Substitutions in a minibinder against a Planococcus UVR domain-containing protein

Target, a UVR domain-containing protein from Planococcus (possibly one domain of it): MKQSNFRPQDQRAAEKEHWRIEGSLNAIEELLEVGEYEVAARRAEEILRSTKEIERLAKAKKEWDGLGRLLEDLKKTGIHFERMTRHDGIW

Starting design, a 74-residue minibinder: MSLSKKEKKLAKKAKKVASELVKVVAEDEDDDDDDYLRFTIDGETKEIEGISPSQLPKIISLLTSLKSEVKKLQ

Folding the sequences together gives this model.
């Protein structure tokens, strides 16, 4: 997994989805070999869901970075917005 | 050219966009949101808390529009 594709707070979730995909791919190979085609199809649906979650997390990183660049452009015009992340968001 | 007049126009536009950003963020509250914006207009610092990834497209759109409006003043 390329960690730089994800925000720091998303990297653990992205890693879990990557592991889930790997495990599902291995399971599909075995299920096809023993003729469990419907079970293999359900595991393929899980892969699709995990891939979409990875896409959502990566998109959040791209948009957050894009926001940062936009705010730097605004700063040059005299308008000062700063993007921030709270470290103590846990209760 | 008067920096004071230009600064007042910029501040007015920035305040309008900041108000719109507050409304966008307040529309949906997500307890897991750690992200926020801090801004200073006319010497006052305010924060817009609870930015979720789902709100980023609207926030980027509003700030892109602000950037475009500011370029017309220059």
């Amino acid at each position: 997994m390329k960690q730089s594709n994800f925000r720091p707070q998303d990297q653990r979730a992205a890693e879990k989805e990557h592991w889930r995909i790997e495990g599902s791919l291995n399971a599909i190979e075995e299920l096809l070999e023993v003729g469990e085609y419907e079970v293999a199809a359900r595991r393929a649906e899980e892969i699709l869901r995990s891939t979409k979650e990875i896409e959502r997390l990566a998109k959040a990183k791209k948009e957050w970075d894009g926001l940062g660049r936009l705010l730097e452009d605004l700063k040059k015009t005299g308008i000062h917005f700063e993007r921030m992340t709270r470290h103590d968001g846990i209760w | 050219m008067s920096l004071s007049k230009k600064e007042k126009k910029l501040a007015k536009k920035a305040k309008k966009v900041a108000s719109e950003l507050v409304k966008v963020v307040a529309e949906d509250e997500d307890d897991d949101d750690d992200d926020y914006l801090r801004f200073t207009i006319d010497g006052e610092t305010k924060e817009i808390e609870g930015i979720s990834p789902s709100q980023l497209p609207k926030i980027i759109s509003l700030l892109t529009s602000l950037k475009s409006e500011v370029k017309k003043l220059q």

The site combined a helical face of the target, including Trp64, Leu67, Leu70 and Leu74, with a strand running from His80 to Thr85. The binder's first strand paired with that strand, its second helix lay against the helical face, and acidic binder residues met target Arg7 and Arg86. All structures and binding effects here were computed, not observed. Substitutions always refer to the binder, and each trial was made on and compared with the best design so far, called the working design.

Trial 1 was Thr40Lys, in the first strand, where threonine made a backbone hydrogen bond with target His80. Predicted binding was essentially unchanged, and threonine stayed. Lysine only grazed His80, suggesting that this end of the strand pairing had some slack.

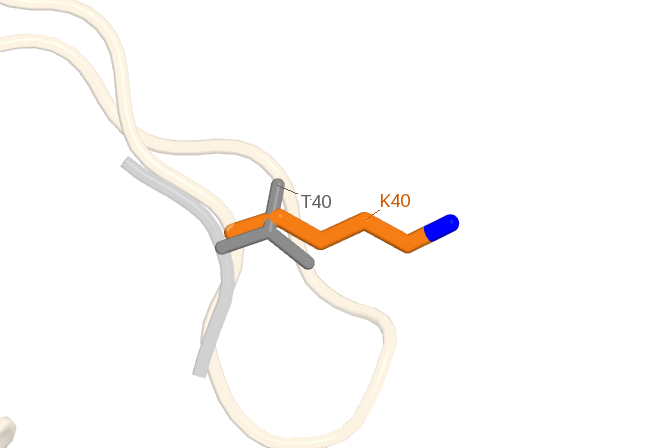
Thr40Lys, with no target residue near enough to draw; close-ups show the old side chain in gray, the new one in orange and target residues in blue. Here and below, any dashes link polar atoms that lie close in one sampled model; the description keeps to bonds found in a majority of the models.

Trial 2 was Leu56Phe, in the second helix, where leucine rested against target Glu63 and Trp64. The substitution was predicted to boost binding and entered the working design. Phenylalanine kept these contacts and also reached target Ala60. Its broad ring probably covered the surface beside the tryptophan more fully.

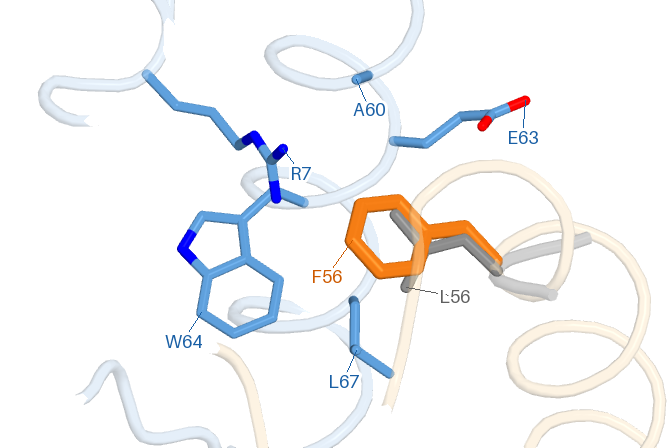
Leu56Phe with target Ala60, Glu63 and Trp64.

Trial 3 was Ala14Val + Asp35Leu. Ala14, in the first helix, touched target Ile79, while Asp35, in the first strand, formed a salt bridge with target Arg7, hydrogen-bonded to Thr85 and lay against Trp64. Predicted binding was much weaker, and the pair was dropped. Valine still touched Ile79, but leucine traded the polar bonds for contact with target Trp64, Leu67 and Arg83. Binder Glu49 also lost its salt bridge to target Arg86. The lost polar bonds were a plausible cause, though crowding by valine could not be excluded.

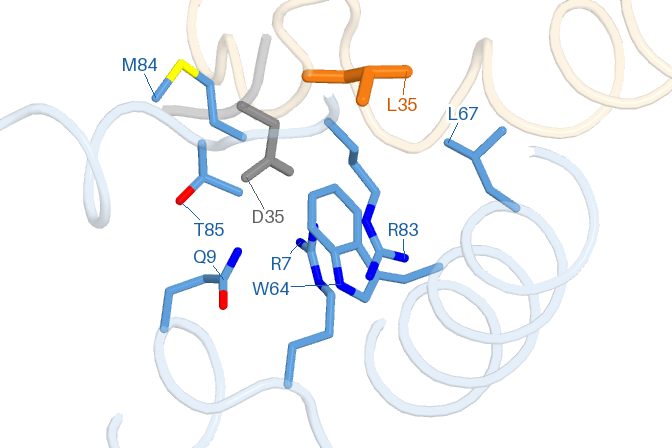
Asp35Leu with target Arg7, Trp64, Leu67, Arg83 and Thr85.

Trial 4, Asp35Gln + Arg38Tyr, changed the same aspartate along with an arginine that lay against target Met84 and bonded through its backbone to Glu82. The predicted effect was neutral, so neither was kept. Glutamine hydrogen-bonded to target Arg7 and Thr85, and tyrosine preserved the arginine's contacts. Position 35 may therefore have needed hydrogen bonding more than a negative charge.

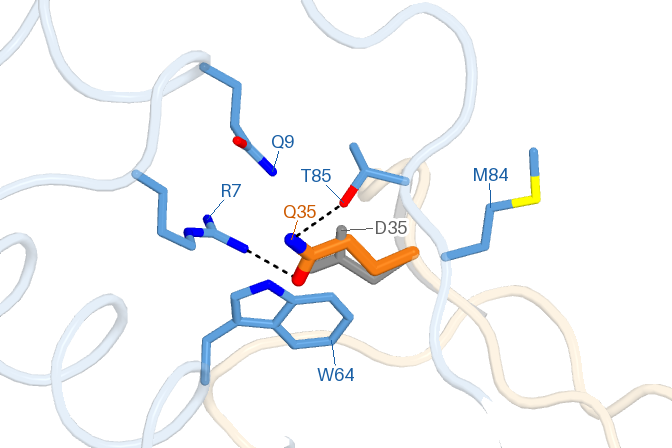
Asp35Gln with target Arg7, Trp64 and Thr85.

Trial 5 was Val70Leu, near the end of the second helix, where valine touched target Thr77 and Ile79. This was expected to hurt binding and was set aside. Leucine reached the same residues, but binder Leu66 lost contact with Ile79, as though the longer side chain had nudged the helix away.

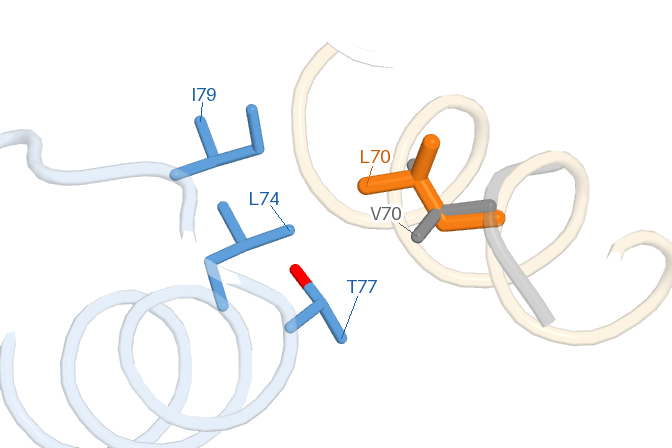
Val70Leu with target Leu74, Thr77 and Ile79.

Trial 6 was Tyr36Glu + Leu63Arg. Tyr36 paired with the backbone of target Met84 and lay across Met84 and Arg86, while binder Leu63 sat among target Leu70, Leu74 and Phe81. The pair was predicted to diminish binding severely and was discarded. The variant could not be reliably placed on the target. Burying arginine in a hydrophobic patch would be costly, as might losing the tyrosine ring, but the effects were not separated.

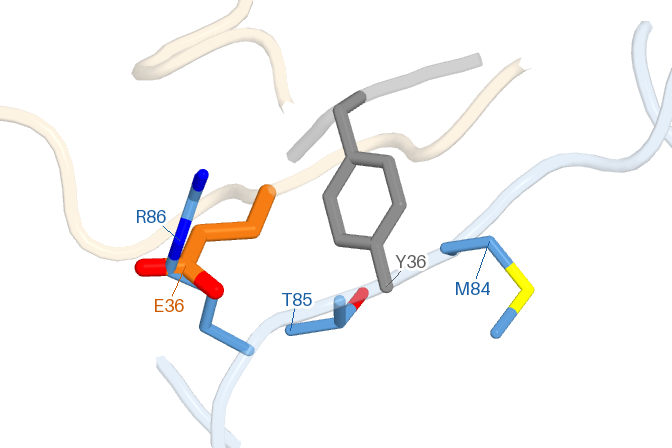
Tyr36Glu, laid onto the earlier design's pose, with target Met84, Thr85 and Arg86.

Trial 7, Pro57Tyr, replaced a proline early in the second helix that touched target Glu63. The variant scored far below the working design in predicted binding, and proline stayed. No dependable bound arrangement emerged. Tyrosine may have been too bulky, or proline may have helped shape the start of the helix.

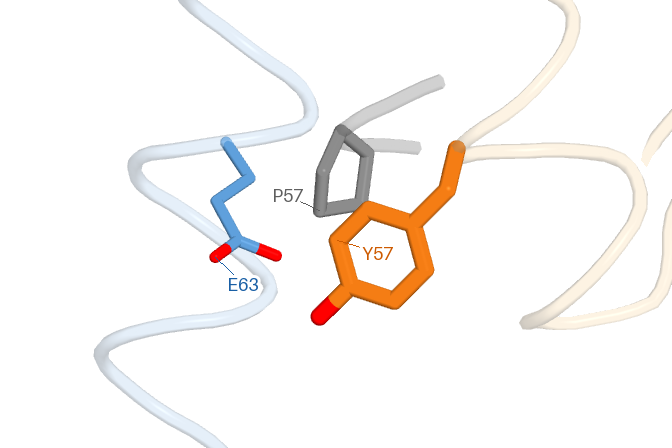
Pro57Tyr with target Glu63.

Trial 8 was Phe56Tyr, at the ring contacting target Ala60, Glu63 and Trp64. Predicted binding held about level, and phenylalanine was retained. Tyrosine kept those contacts and added a hydrogen bond to target Arg7, while binder Arg38 lost touch with target Met84. The ring seemed to be what counted, with the hydroxyl bringing no net benefit.

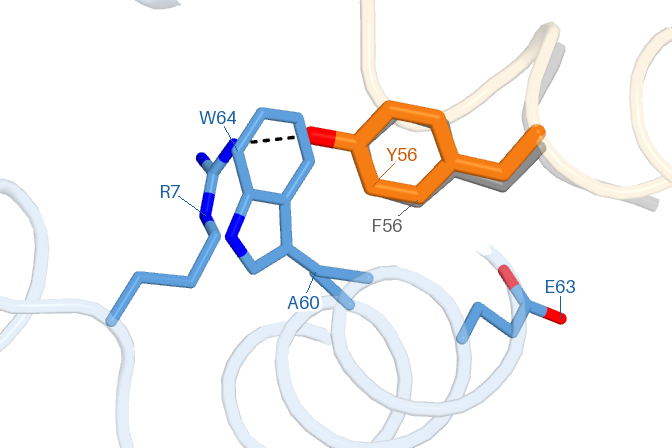
Phe56Tyr with target Arg7, Ala60, Glu63 and Trp64.

Trial 9, Val70Phe, returned to the valine beside target Thr77 and Ile79. The predicted effect was strongly negative, and the substitution was dropped. Phenylalanine touched the same residues, so the contacts alone did not explain the loss. Together with the leucine result, it suggested that space here was limited.

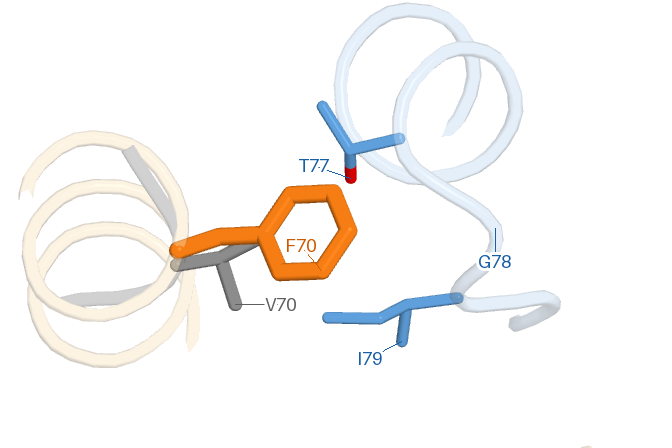
Val70Phe with target Thr77, Gly78 and Ile79.

Trial 10 was Lys67Arg + Val70Ala. The lysine lay along target Leu70 and Leu74 and formed a salt bridge with Asp73, and the valine touched target Thr77 and Ile79. Predicted binding was stronger, and both joined the working design. Arginine kept the lysine's contacts, while alanine touched only Thr77. Elsewhere, binder Arg38 gained a salt bridge with target Glu82, and binder Tyr36 met target Thr85. A smaller residue at 70 may have let the helix settle, in keeping with the earlier trials, but arginine could also have been responsible.

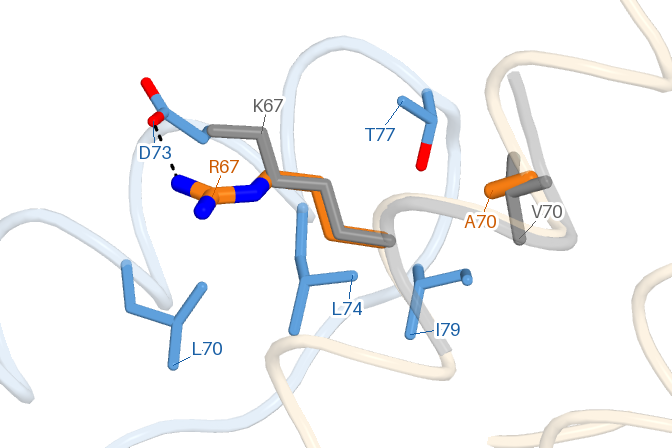
Lys67Arg + Val70Ala with target Leu70, Asp73, Leu74, Thr77 and Ile79.

Trial 11 was Pro53Asp, at the start of the second helix, where proline rested on target Ala60. It was expected to hurt binding badly and was not kept. Aspartate formed salt bridges with target Arg7 and Arg56 but came close to the like-charged Asp10. Repulsion and the loss of proline's compact, rigid contact probably outweighed the new bridges.

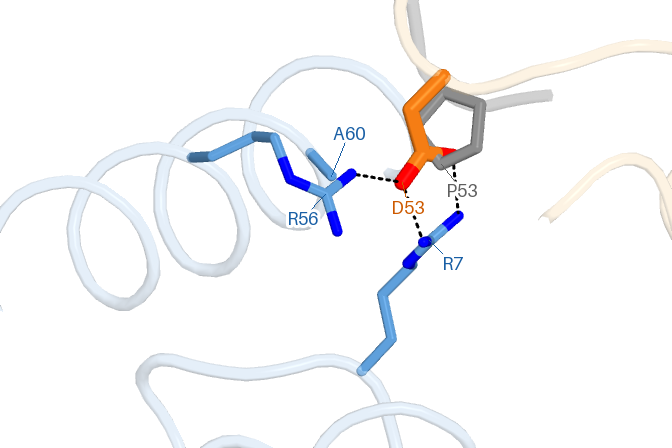
Pro53Asp with target Arg7, Arg56 and Ala60.

Trial 12, Arg38Asn + Pro53Tyr, changed that proline together with the arginine, which by then had a salt bridge to target Glu82 as well as its backbone bond and Met84 contact. Predicted binding was far weaker, and both were discarded. Asparagine retained only the backbone bond, while tyrosine lay against target Arg56 and Ala60. Either could have been at fault, although the previous trial also pointed to a preference for proline.

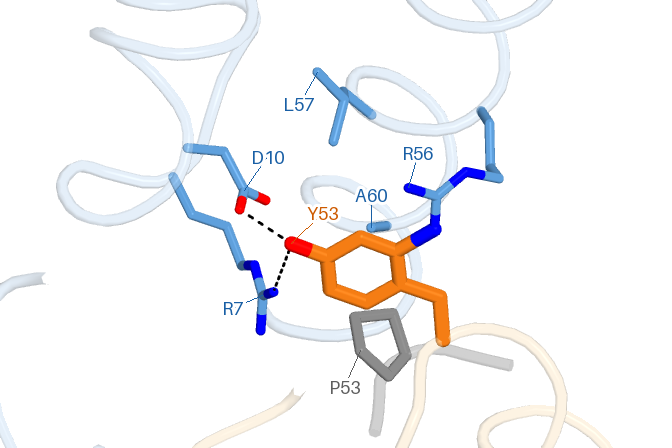
Pro53Tyr with target Arg7, Asp10, Arg56 and Ala60.

Trial 13 was Asp34Leu, in the loop before the first strand, where aspartate made a backbone hydrogen bond with target Arg86. The variant scored about level with the working design in predicted binding and was not adopted. Leucine kept the bond and added contact with target Arg86 and Asp88. A backbone interaction can survive a side-chain swap, which probably explained the tolerance.

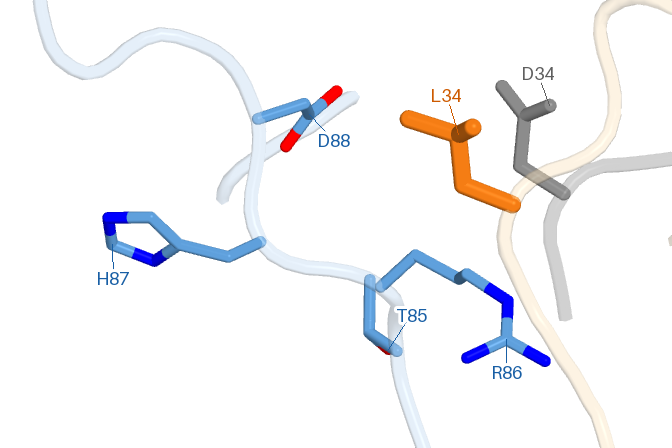
Asp34Leu with target Arg86, His87 and Asp88.

Trial 14, Phe56Glu, replaced the ring beside target Ala60, Glu63 and Trp64. This was predicted to diminish binding sharply, so phenylalanine remained. The variant's position on the target was uncertain. Glutamate would remove the aromatic contact and put a negative charge near Glu63, both likely penalties.

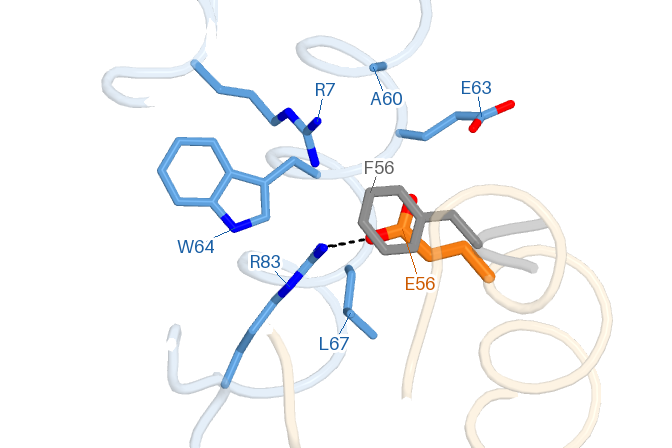
Phe56Glu with target Ala60, Glu63 and Trp64.

Trial 15 was Glu47Lys + Ile59Met. Glu47, in the second strand, formed a salt bridge with target Arg86, and Ile59, in the second helix, just brushed target Leu67. The predicted effect was negative, and the pair was dropped. Methionine made fuller contact with Leu67, but lysine found no stable partner. Reversing the charge near Arg86 was the likelier cause, though it was not tested alone.

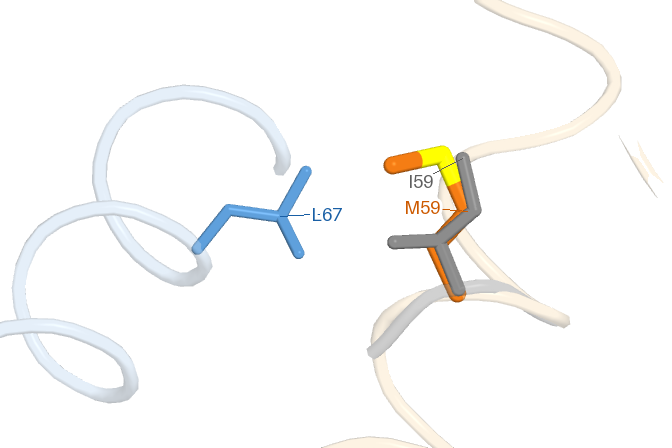
Ile59Met with target Leu67.

Trial 16 was Leu21Ile, in the first helix, where leucine touched target Phe81. The substitution was expected to help binding and became part of the working design. Isoleucine had no consistent contact with the target, so the contacts did not account for the gain. A change in the binder's internal packing was one possibility.

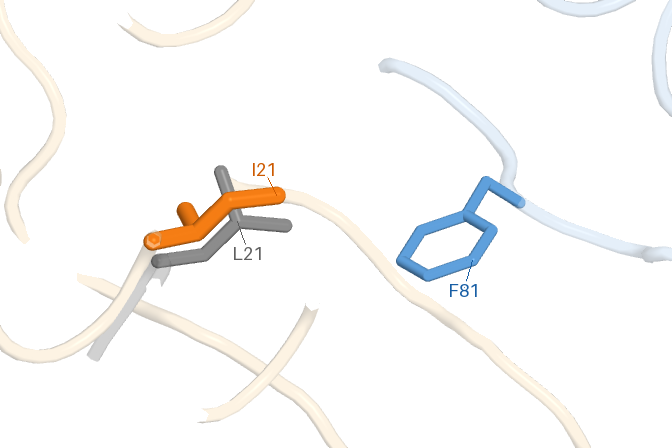
Leu21Ile with target Phe81.

Trial 17 was Glu49Asp + Phe56Leu. Glu49, in the second strand, formed a salt bridge with target Arg86, and Phe56 now touched target Glu63 and Trp64. Predicted binding was much weaker, and neither was carried forward. Both replacements kept the same partners, and binder Asp33 even gained a salt bridge with target Arg7. The loss agreed with the earlier advantage of phenylalanine over leucine, though aspartate's shorter reach may have contributed.

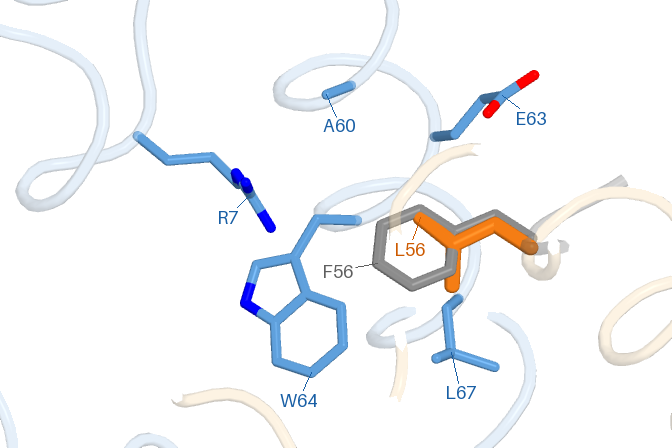
Phe56Leu with target Ala60, Glu63 and Trp64.

Trial 18 was Asp34Tyr + Leu66Phe. Asp34 had its backbone bond to target Arg86 and by now also hydrogen-bonded to His87, while Leu66, in the second helix, touched target Leu74 and Ile79. The pair was predicted to diminish binding greatly and was discarded. Tyrosine kept the backbone bond and still touched His87 but no longer hydrogen-bonded to it, and phenylalanine kept leucine's partners. Since position 34 had tolerated leucine, crowding at 66 seemed plausible, but it was not isolated.

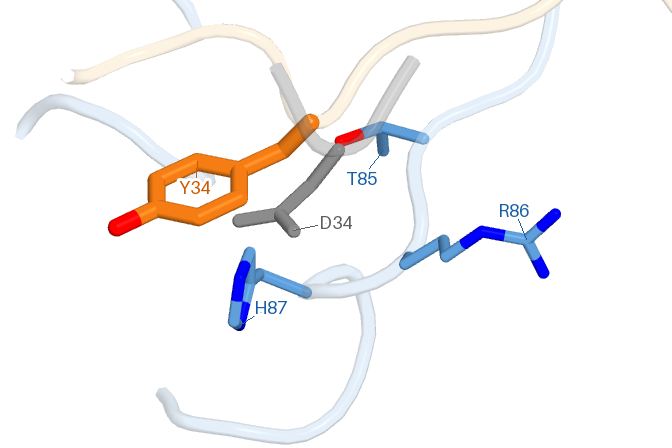
Asp34Tyr with target Thr85, Arg86 and His87.

The best design overall carried Leu21Ile + Leu56Phe + Lys67Arg + Val70Ala. Its predicted binding was far stronger than that of the starting design, and its interface was modelled with confidence.

Final design: MSLSKKEKKLAKKAKKVASEIVKVVAEDEDDDDDDYLRFTIDGETKEIEGISPSQFPKIISLLTSLRSEAKKLQ

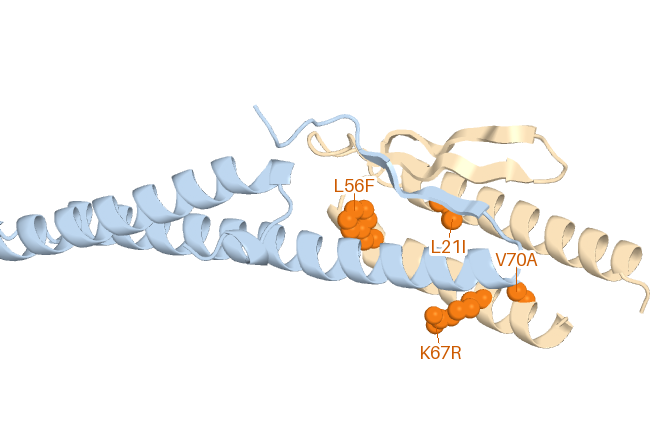
The final complex, with the target in pale blue, the binder in pale orange and the side chains that differ from the start as orange spheres.

The predictions favored a binder that paired its backbone, from positions 34 to 40, with the target's His80 to Arg86 stretch, and covered the neighbouring helical face with well-fitted hydrophobic side chains. On that face they favored an aromatic ring at binder position 56 beside target Trp64, prolines at 53 and 57, and a small residue at 70. The best design also kept binder Ile60 against target Leu67, leucines at 63 and 66 against the patch formed by target Leu70, Leu74, Ile79 and Phe81, and arginine at 67 opposite target Asp73. Isoleucine at 21 was preferred for reasons that remained unclear.

Around the strand, the predictions were consistent with keeping a hydrogen-bonding side chain at binder position 35 for target Arg7 and Thr85, large side chains at 36 and 38 over target Met84, and glutamates at 47 and 49 facing target Arg86. Positions 34 and 40 showed some tolerance. The predictions disfavored negative charge at 53 or 56, a bulky ring at 57, and enlargement at 70. On the weaker evidence of paired substitutions, they also argued against charge at 63, a positive residue at 47 and extra bulk at 66. New contacts did not by themselves mean stronger predicted binding.